The target is a DUF2321 domain-containing protein from Mogibacterium.

Target sequence: MKYYPAIICKNGHVLSCRYSYQHKFCKTCGAEAISRCESCGYIIEGDLLSSGILTTYYEKPYYCPKCGAPYPWTIKLIDNAVELASLDAPLDEQSLAVIKNAIPYLITESIDTPVQAAKFAKITNNLSDFARTAIKSLLIDYVCDAAKSIIWG

Starting minibinder: QTLLDLGQDLKDAYEDLANDKSQENIQAFENKFVQLIELMMDEYPDPKYEDPAWPVGYQMEQMAKAALNGEGIDEAAEEFDEALNKLDKLAN

Predicted structure:
Amino acid sequence: MKYYPAIICKNGHVLSCRYSYQHKFCKTCGAEAISRCESCGYIIEGDLLSSGILTTYYEKPYYCPKCGAPYPWTIKLIDNAVELASLDAPLDEQSLAVIKNAIPYLITESIDTPVQAAKFAKITNNLSDFARTAIKSLLIDYVCDAAKSIIWG
Amino acid sequence: QTLLDLGQDLKDAYEDLANDKSQENIQAFENKFVQLIELMMDEYPDPKYEDPAWPVGYQMEQMAKAALNGEGIDEAAEEFDEALNKLDKLAN
């Protein structure tokens, strides 16, 4: 127990990391604002309550820490990656699962990141130049440096 | 302690902070700020209350800014009261 609830829209715009937003909808994109996991009701973790009234650096979470469910902006990122990977031809179920399972390890570096990035790269290297470029444009700002080196290095 | 009682405690700390930006007054305001956030999280977990609680959080931040900037002191407190009373009416 140590966090303000964050208020973040379903498209992932952080409206407040300190439970301080006065509207129902995102002022940037119009999407619905939420402060709780839609699967289990746990708060979206914002700033630490102990940080005082000074603003700290904040990065929004991508998965609920209580139940593991992806937040709506994570679902959109995964769905968009799958859509781009399917531009040339439908992917089989195994390839879809590889993309979906890899995303969390591409966003945040962990011991599994090299394996997951290699699996992801294997699928994306078989795509057209257009699809590969589009996927890079989608993901490059979200993917950790270790994964970037493997996928696009 | 009730929502209105804690809200009044926050306003009292706010007035002290607006008059004197000492470390003691900053800490007192921050303590009540956090206590009110915690009370809202504990007493109003139902999604139907979240919309009225969000404006209370917003006005609490506006009071903090007003105290530090020295402008809109009374206005910020009045808007906080309005938001707090709306939340209180939902809880009866």

All structures and binding effects here are model predictions, and experiments might show something different.

Problem: Binder Met40, in helix 2, grazes target Tyr19, while Glu50, in helix 3, hydrogen-bonds to target Ser35 and forms a salt bridge with Arg36. Is the M40F, E50I variant expected to keep, gain or lose binding?

Solution: Probably to lose binding, so the starting design stays. Phe40 packs on target Tyr19, but Ile50 finds no steady partner, and binder Asp51 loses its salt bridge to target Lys24. The lost polar contacts may outweigh the added packing.

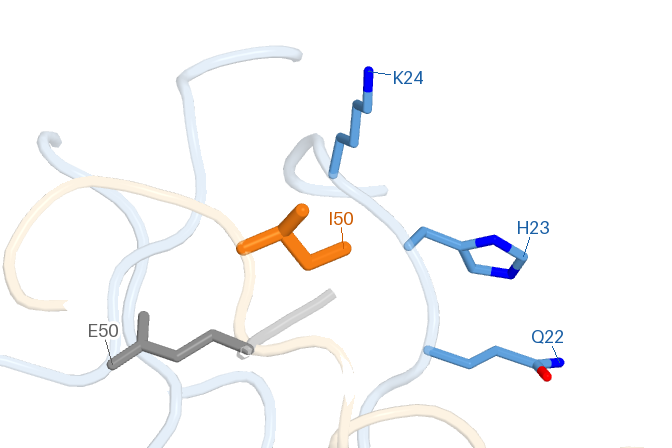
E50I near target Gln22, His23 and Lys24, with the old binder laid onto the new pose (old side chain gray, new orange, target blue). Throughout, dashed lines are the polar contacts of just the one model drawn; the discussion ignores those that don't recur across predictions.

Problem: Binder Tyr58, in helix 3, rests on target Ser20 and Gln22. Does Y58H, together with M40I at the edge of target Tyr19, improve affinity?

Solution: No, predicted affinity falls. Ile40 still only brushes the target. His58 keeps both neighbors and hydrogen-bonds to target Ser20, but binder Glu50 loses its bond to target Ser35. The smaller, more polar ring may cover this loop less well.

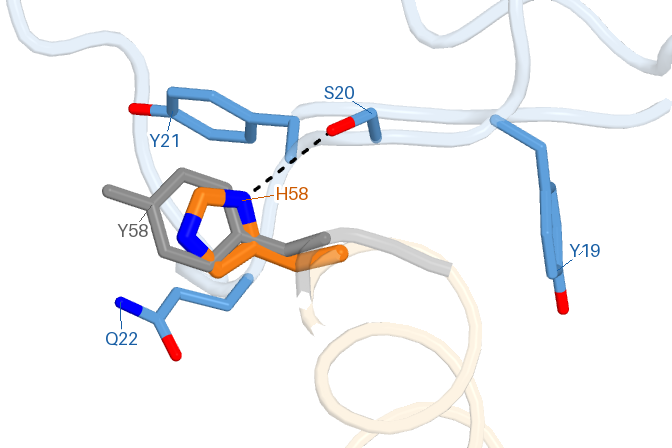
Y58H with target Tyr19, Ser20, Tyr21 and Gln22.

Problem: Binder Met41, in helix 2, packs against target Pro5 and Ile43. Binder Trp54, in helix 3, lies against target Ile7, Tyr19, Ala33, Ile34 and Ser35. What do M41L and W54V do to affinity?

Solution: They lower it sharply in the prediction, and no reliable binding pose emerges. Valine probably cannot fill the space of a broad aromatic ring, though losing methionine's reach may also matter.

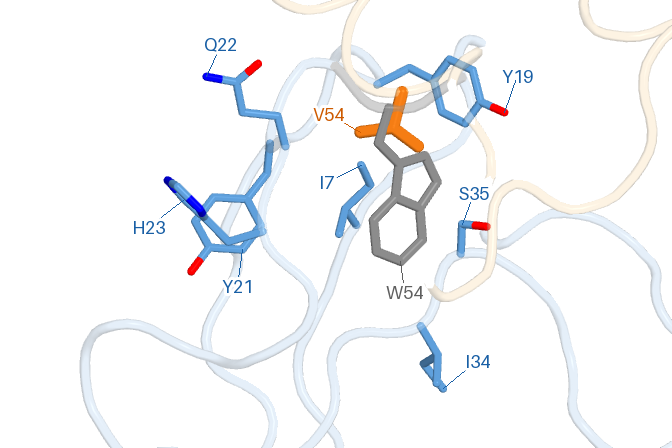
W54V with target Ile7, Tyr19, Gln22, Ile34 and Ser35.

Problem: Binder Glu61, in helix 3, forms a salt bridge with target Arg18 and hydrogen-bonds to Ser20, which binder Tyr58 also touches. Rate Y58M with E61N as positive, negative or null for affinity.

Solution: Negative, most likely. Met58 still packs on target Ser20 and Gln22, while Asn61 trades the salt bridge for a hydrogen bond to the Arg18 backbone. Losing the charge, the ring or both could account for this.

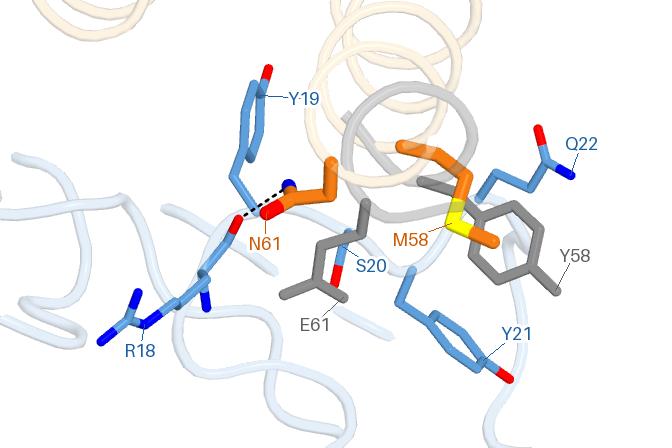
Y58M and E61N with target Arg18, Ser20 and Gln22.

Problem: In binder helix 3, Glu50 engages target Ser35 and Arg36, and Ala53 just reaches target Tyr19. Should the E50H, A53F variant keep, gain or lose binding?

Solution: It is likely to lose a great deal, and cannot be placed on the target with confidence. Phenylalanine may crowd a space suited to alanine, while histidine gives up the negative charge.

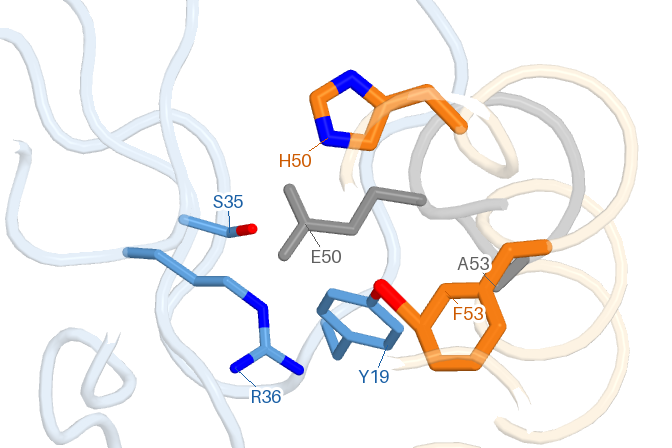
E50H and A53F with target Tyr19, Ser35 and Arg36.

Problem: Binder Pro55, in helix 3, joins Tyr58 in packing on target Gln22. Are P55S and Y58N a gain-of-affinity pair?

Solution: No, they are predicted to reduce affinity. Ser55 only skims target Tyr21 and Gln22, although Asn58 keeps its packing and hydrogen-bonds to Gln22. This loop seems to value nonpolar cover above an extra hydrogen bond.

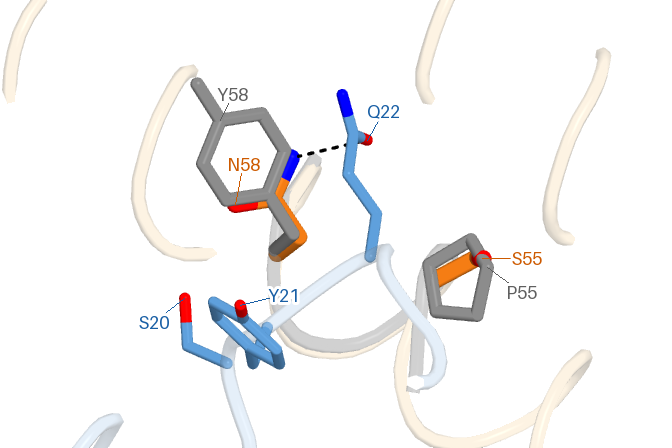
P55S and Y58N with target Ser20, Tyr21 and Gln22.

Problem: Binder Phe33, in helix 2, packs on target Tyr4, and binder Trp54 covers the patch around target Ile7 and Tyr19. Tell me what F33R and W54F do to affinity.

Solution: They raise predicted affinity, and this becomes the best design so far. Phe54 retains tryptophan's partners and adds target Gln22. Arg33 hydrogen-bonds to the backbone of target Arg18, despite their like charges, and binder Glu30 and Val34 now engage target Tyr4. The smaller aromatic ring may seat better, but either change could be responsible.

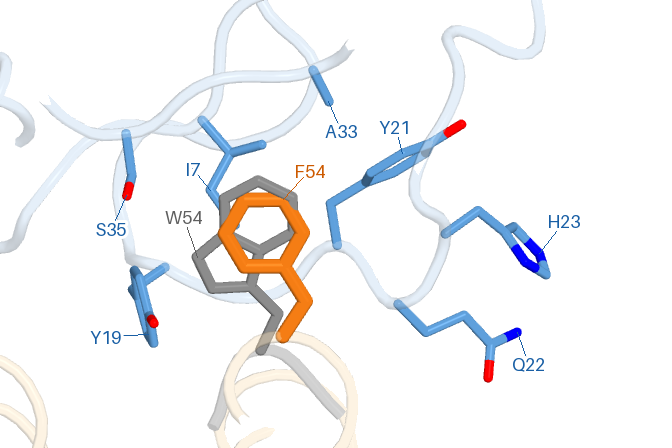
W54F with target Ile7, Tyr19, Gln22, Ala33 and Ser35.

Problem: Binder Tyr14, in helix 1, has no lasting target contact, whereas Val34, in helix 2, touches target Tyr4 and Leu49. Are Y14F and V34M positive, negative or null for affinity?

Solution: Positive, most likely, and both are carried forward. Phe14 stays off the interface, while Met34 adds target Lys2 and Tyr3 to valine's partners. Its longer, flexible side chain plausibly helps by reaching along the target's N-terminus, though an indirect effect of Phe14 is possible.

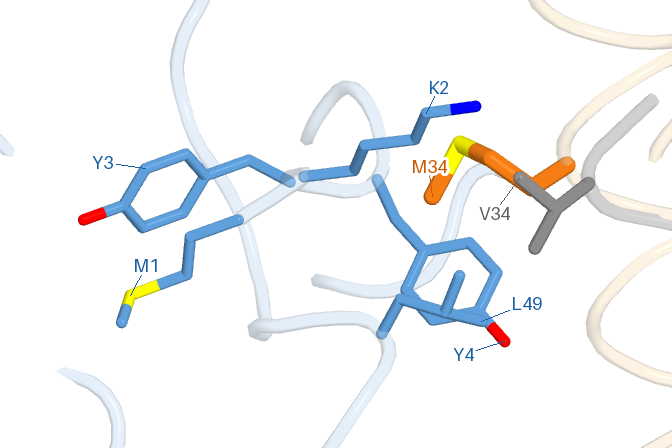
V34M with target Met1, Lys2, Tyr3, Tyr4 and Leu49.

Problem: Binder Glu38, in helix 2, forms a salt bridge with target Lys2, and Tyr44, in a binder loop, grazes target Arg36. Is the E38Q, Y44Q variant expected to keep, gain or lose binding?

Solution: Likely to keep it, so the best design so far stands. Gln38 packs on target Met1 instead, and Gln44 makes a backbone hydrogen bond to target Arg36. The salt bridge seems dispensable, or the new contacts offset its loss.

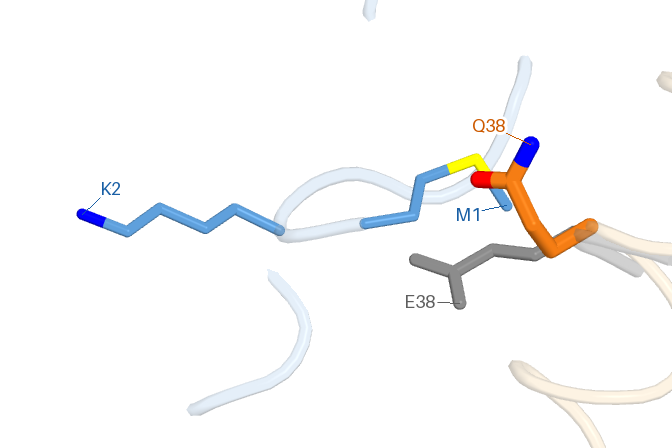
E38Q with target Met1 and Lys2.

Problem: Binder Glu30, in helix 2, hydrogen-bonds to target Tyr4 and pairs with Arg18, while binder Tyr58 leans on target Gln22. Do E30V and Y58L improve affinity?

Solution: No, computed affinity drops steeply, with no dependable pose. Valine can make neither polar contact and is less comfortable in a helix, and leucine lacks the flat ring that may suit target Gln22.

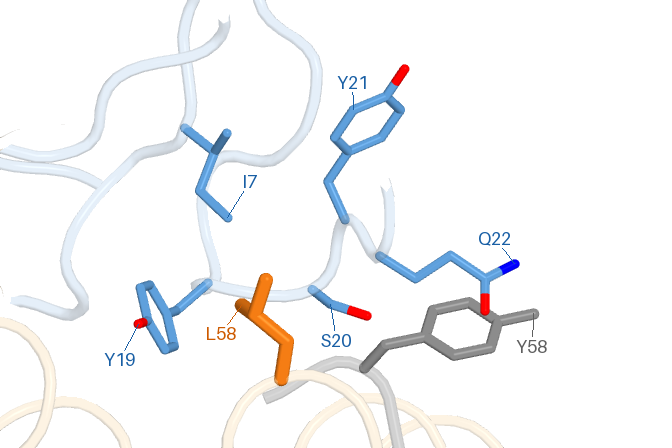
Y58L near target Tyr19, Ser20, Tyr21 and Gln22, with the variant laid onto the earlier design's pose.

Problem: Binder Ile37, in helix 2, packs on target Tyr4, Pro5 and Tyr19. Binder Ala64, in helix 3, has no steady partner on the target. What do I37L and A64L do to affinity?

Solution: They are predicted to raise it, giving a new best design so far. Leu37 keeps the target tyrosines but leaves Pro5, and Leu64 remains out of contact. The contacts do not explain the gain; the leucines may steady the binder's own helices.

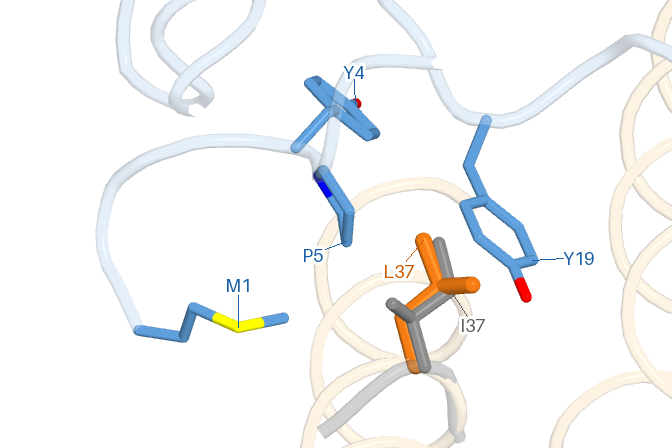
I37L with target Met1, Tyr4, Pro5 and Tyr19.

Problem: Binder Glu30 holds target Tyr4 and Arg18, and binder Asp51, in helix 3, forms a salt bridge with target Lys24. Rate E30F with D51N as positive, negative or null.

Solution: Strongly negative for affinity, most likely. Phe30 packs on target Gly52 and Ile53 instead, and Asn51 only brushes target Tyr19 and Ser35. Both changes remove a salt bridge, which may be costly in combination, and their separate shares are unknown.

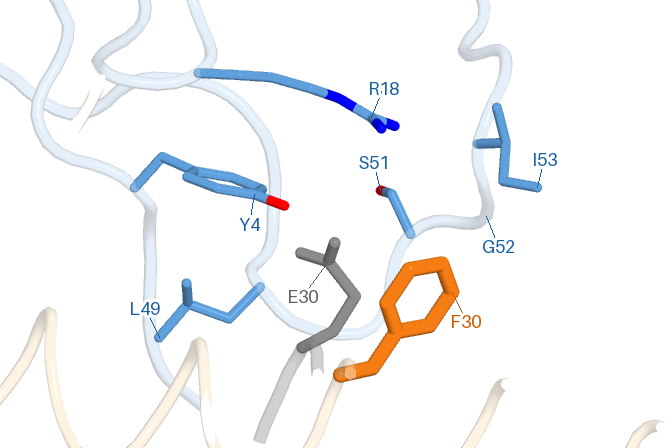
E30F with target Tyr4, Arg18, Gly52 and Ile53.

Problem: Binder Tyr44 lightly touches target Arg36, and binder Gly57, in helix 3, lies just against target Tyr19 and Ser20. Should the Y44W, G57M variant keep, gain or lose binding?

Solution: It is likely to lose heavily, with no convincing pose. Glycine may be what lets the helix approach the target loop so closely, leaving no room for methionine. The bulkier Trp44 could also interfere.

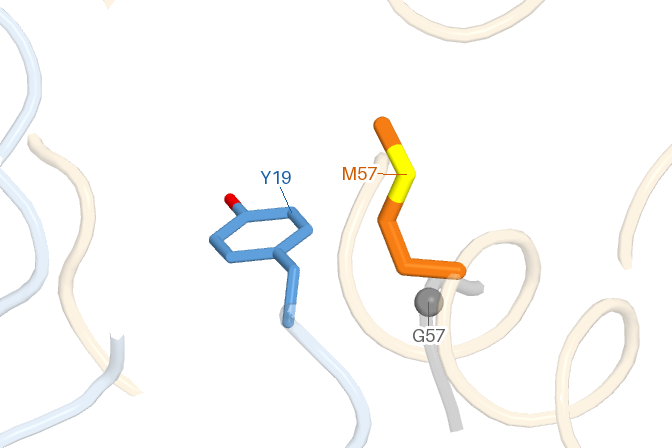
G57M with target Tyr19.

Problem: Binder Phe54 contacts target Ile7, Tyr19, Gln22, Ala33 and Ser35, and binder Glu61 rests on target Ser20. Are F54P and E61A a gain-of-affinity pair?

Solution: No, predicted affinity collapses and the pose becomes uncertain. Proline removes the aromatic ring and may distort helix 3, while alanine offers target Ser20 little to pack against.

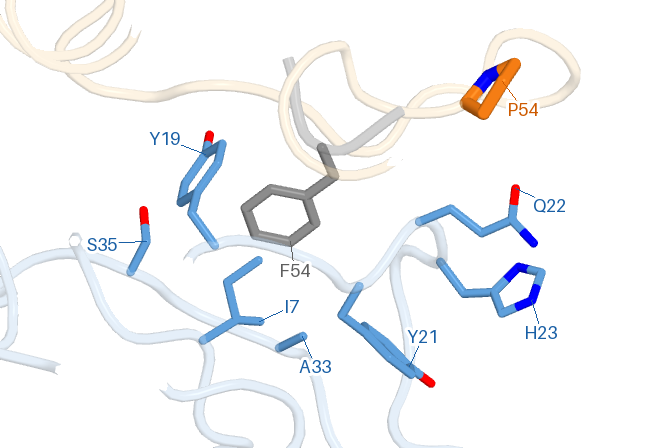
F54P near target Ile7, Tyr19, Gln22, Ala33 and Ser35, with the variant laid onto the earlier design's pose.

Problem: Binder Leu37 packs on target Tyr4 and Tyr19, and binder Phe54 meets Tyr19 too, as part of its broad patch. Tell me what L37Y and F54L do to affinity.

Solution: They lower it greatly in the prediction. Tyr37 adds target Pro5 and a hydrogen bond to the Arg18 backbone, but Leu54 loses target Ile7, Ala33 and Ser35. As with valine and proline, the missing ring at 54 is a likely cause.

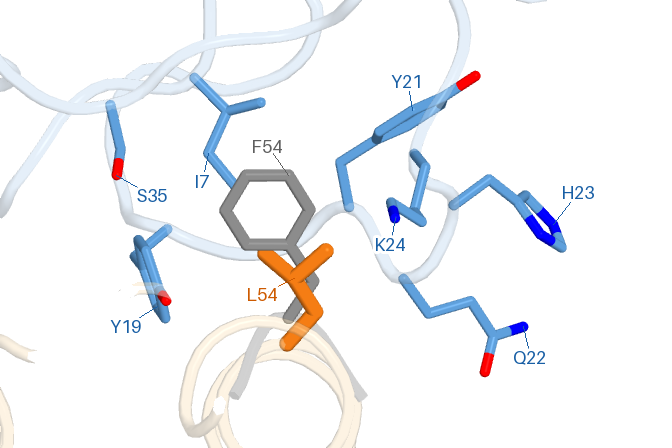
F54L with target Ile7, Tyr19, Gln22 and Ser35.

Problem: Binder Glu30 bonds to target Tyr4 and Arg18, and binder Tyr58 sits on target Gln22. Are E30L and Y58F positive, negative or null for affinity?

Solution: Null, most likely, so neither is adopted. Leu30 packs on target Gly52 and Ile53, while binder Arg33 takes over the hydrogen bond to target Tyr4. Phe58 covers target Tyr21 and Gln22. Apparently the charge at 30 is replaceable, and the ring at 58 matters more than its hydroxyl.

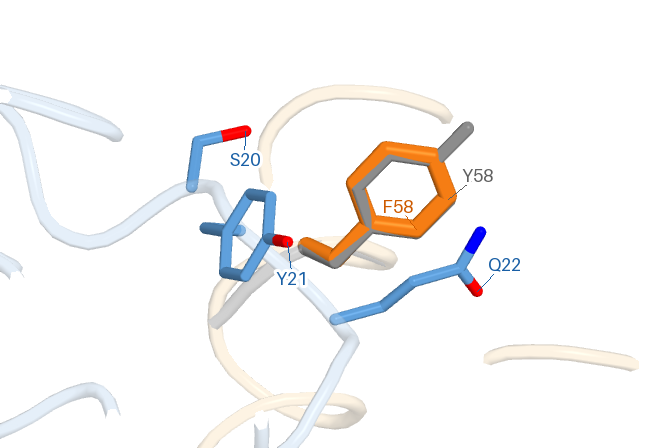
Y58F with target Ser20, Tyr21 and Gln22.

Problem: Binder Met34 spans target Met1, Tyr3, Tyr4 and Leu49, while binder Glu50 now sits near the like-charged target Glu32. Is the M34I, E50W variant expected to keep, gain or lose binding?

Solution: Likely to keep it, leaving the best design so far in place. Ile34 retains only target Leu49, while Trp50 packs on target Arg36, Glu38 and Gly41. New packing and relief from repulsion may balance the loss at 34.

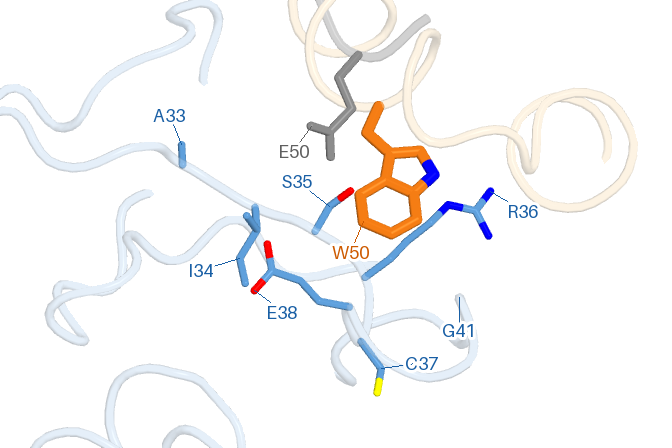
E50W with target Arg36, Glu38 and Gly41.

Problem: Binder Glu38 packs on target Met1 and hydrogen-bonds to its backbone, and binder Tyr58 covers target Gln22. Do E38D and Y58L improve affinity?

Solution: No, they are predicted to reduce it severely. The binder shifts, Asp38 bonds to target Tyr19 instead, and Leu58 loses steady contact. Aspartate may be too short to hold the N-terminus, though both variants with Leu58 fare very poorly.

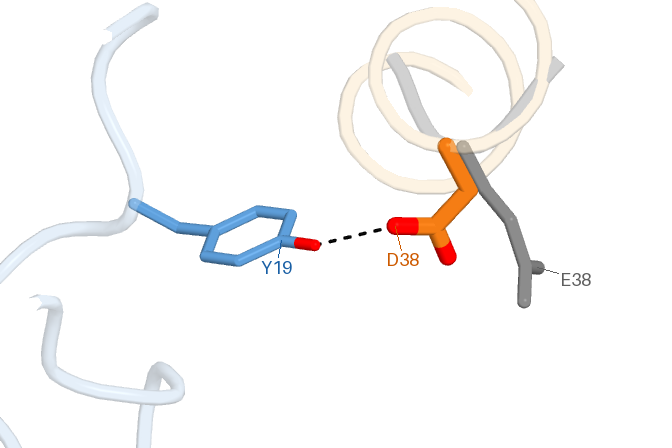
E38D with target Tyr19, the old binder laid onto the new pose.

The best design overall carries Y14F, F33R, V34M, I37L, W54F and A64L. It is predicted to bind far better than the start, with a confidently modelled interface.

Final sequence: QTLLDLGQDLKDAFEDLANDKSQENIQAFENKRMQLLELMMDEYPDPKYEDPAFPVGYQMEQMLKAALNGEGIDEAAEEFDEALNKLDKLAN

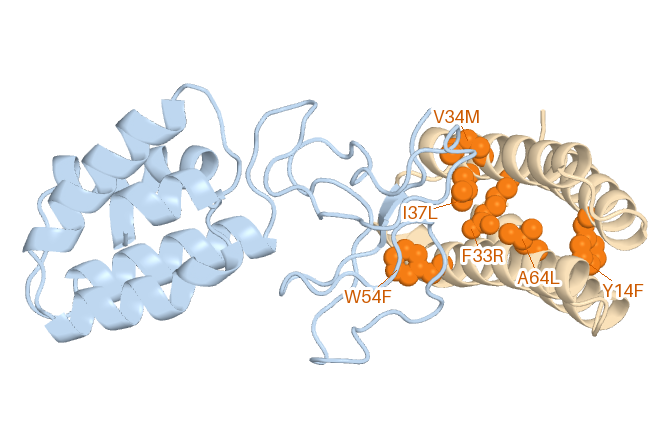
The final complex, with the target pale blue, the binder pale orange and side chains that differ from the start as orange spheres.

For this target, the predictions favor an interface built on binder helices 2 and 3, though paired changes make each position's role an inference. Helix 3 does best with aromatic rings: phenylalanine at 54 against target Ile7 and Tyr19, and tyrosine or phenylalanine at 58 over target Gln22. It also favors keeping Asp51 opposite target Lys24 and Glu61 beside target Ser20.

On helix 2, the favored set is nonpolar Met34, Leu37 and Met41 against the target's N-terminal stretch and Tyr19, with Arg33 by target Tyr4. Glutamate or glutamine can serve at 38, and glutamate or leucine at 30, while position 50 can accept tryptophan.

The predictions argue against nonaromatic residues at 54, giving up the six-membered ring at 58, and adding bulk at Ala53 or Gly57, where the binder passes close to target Tyr19.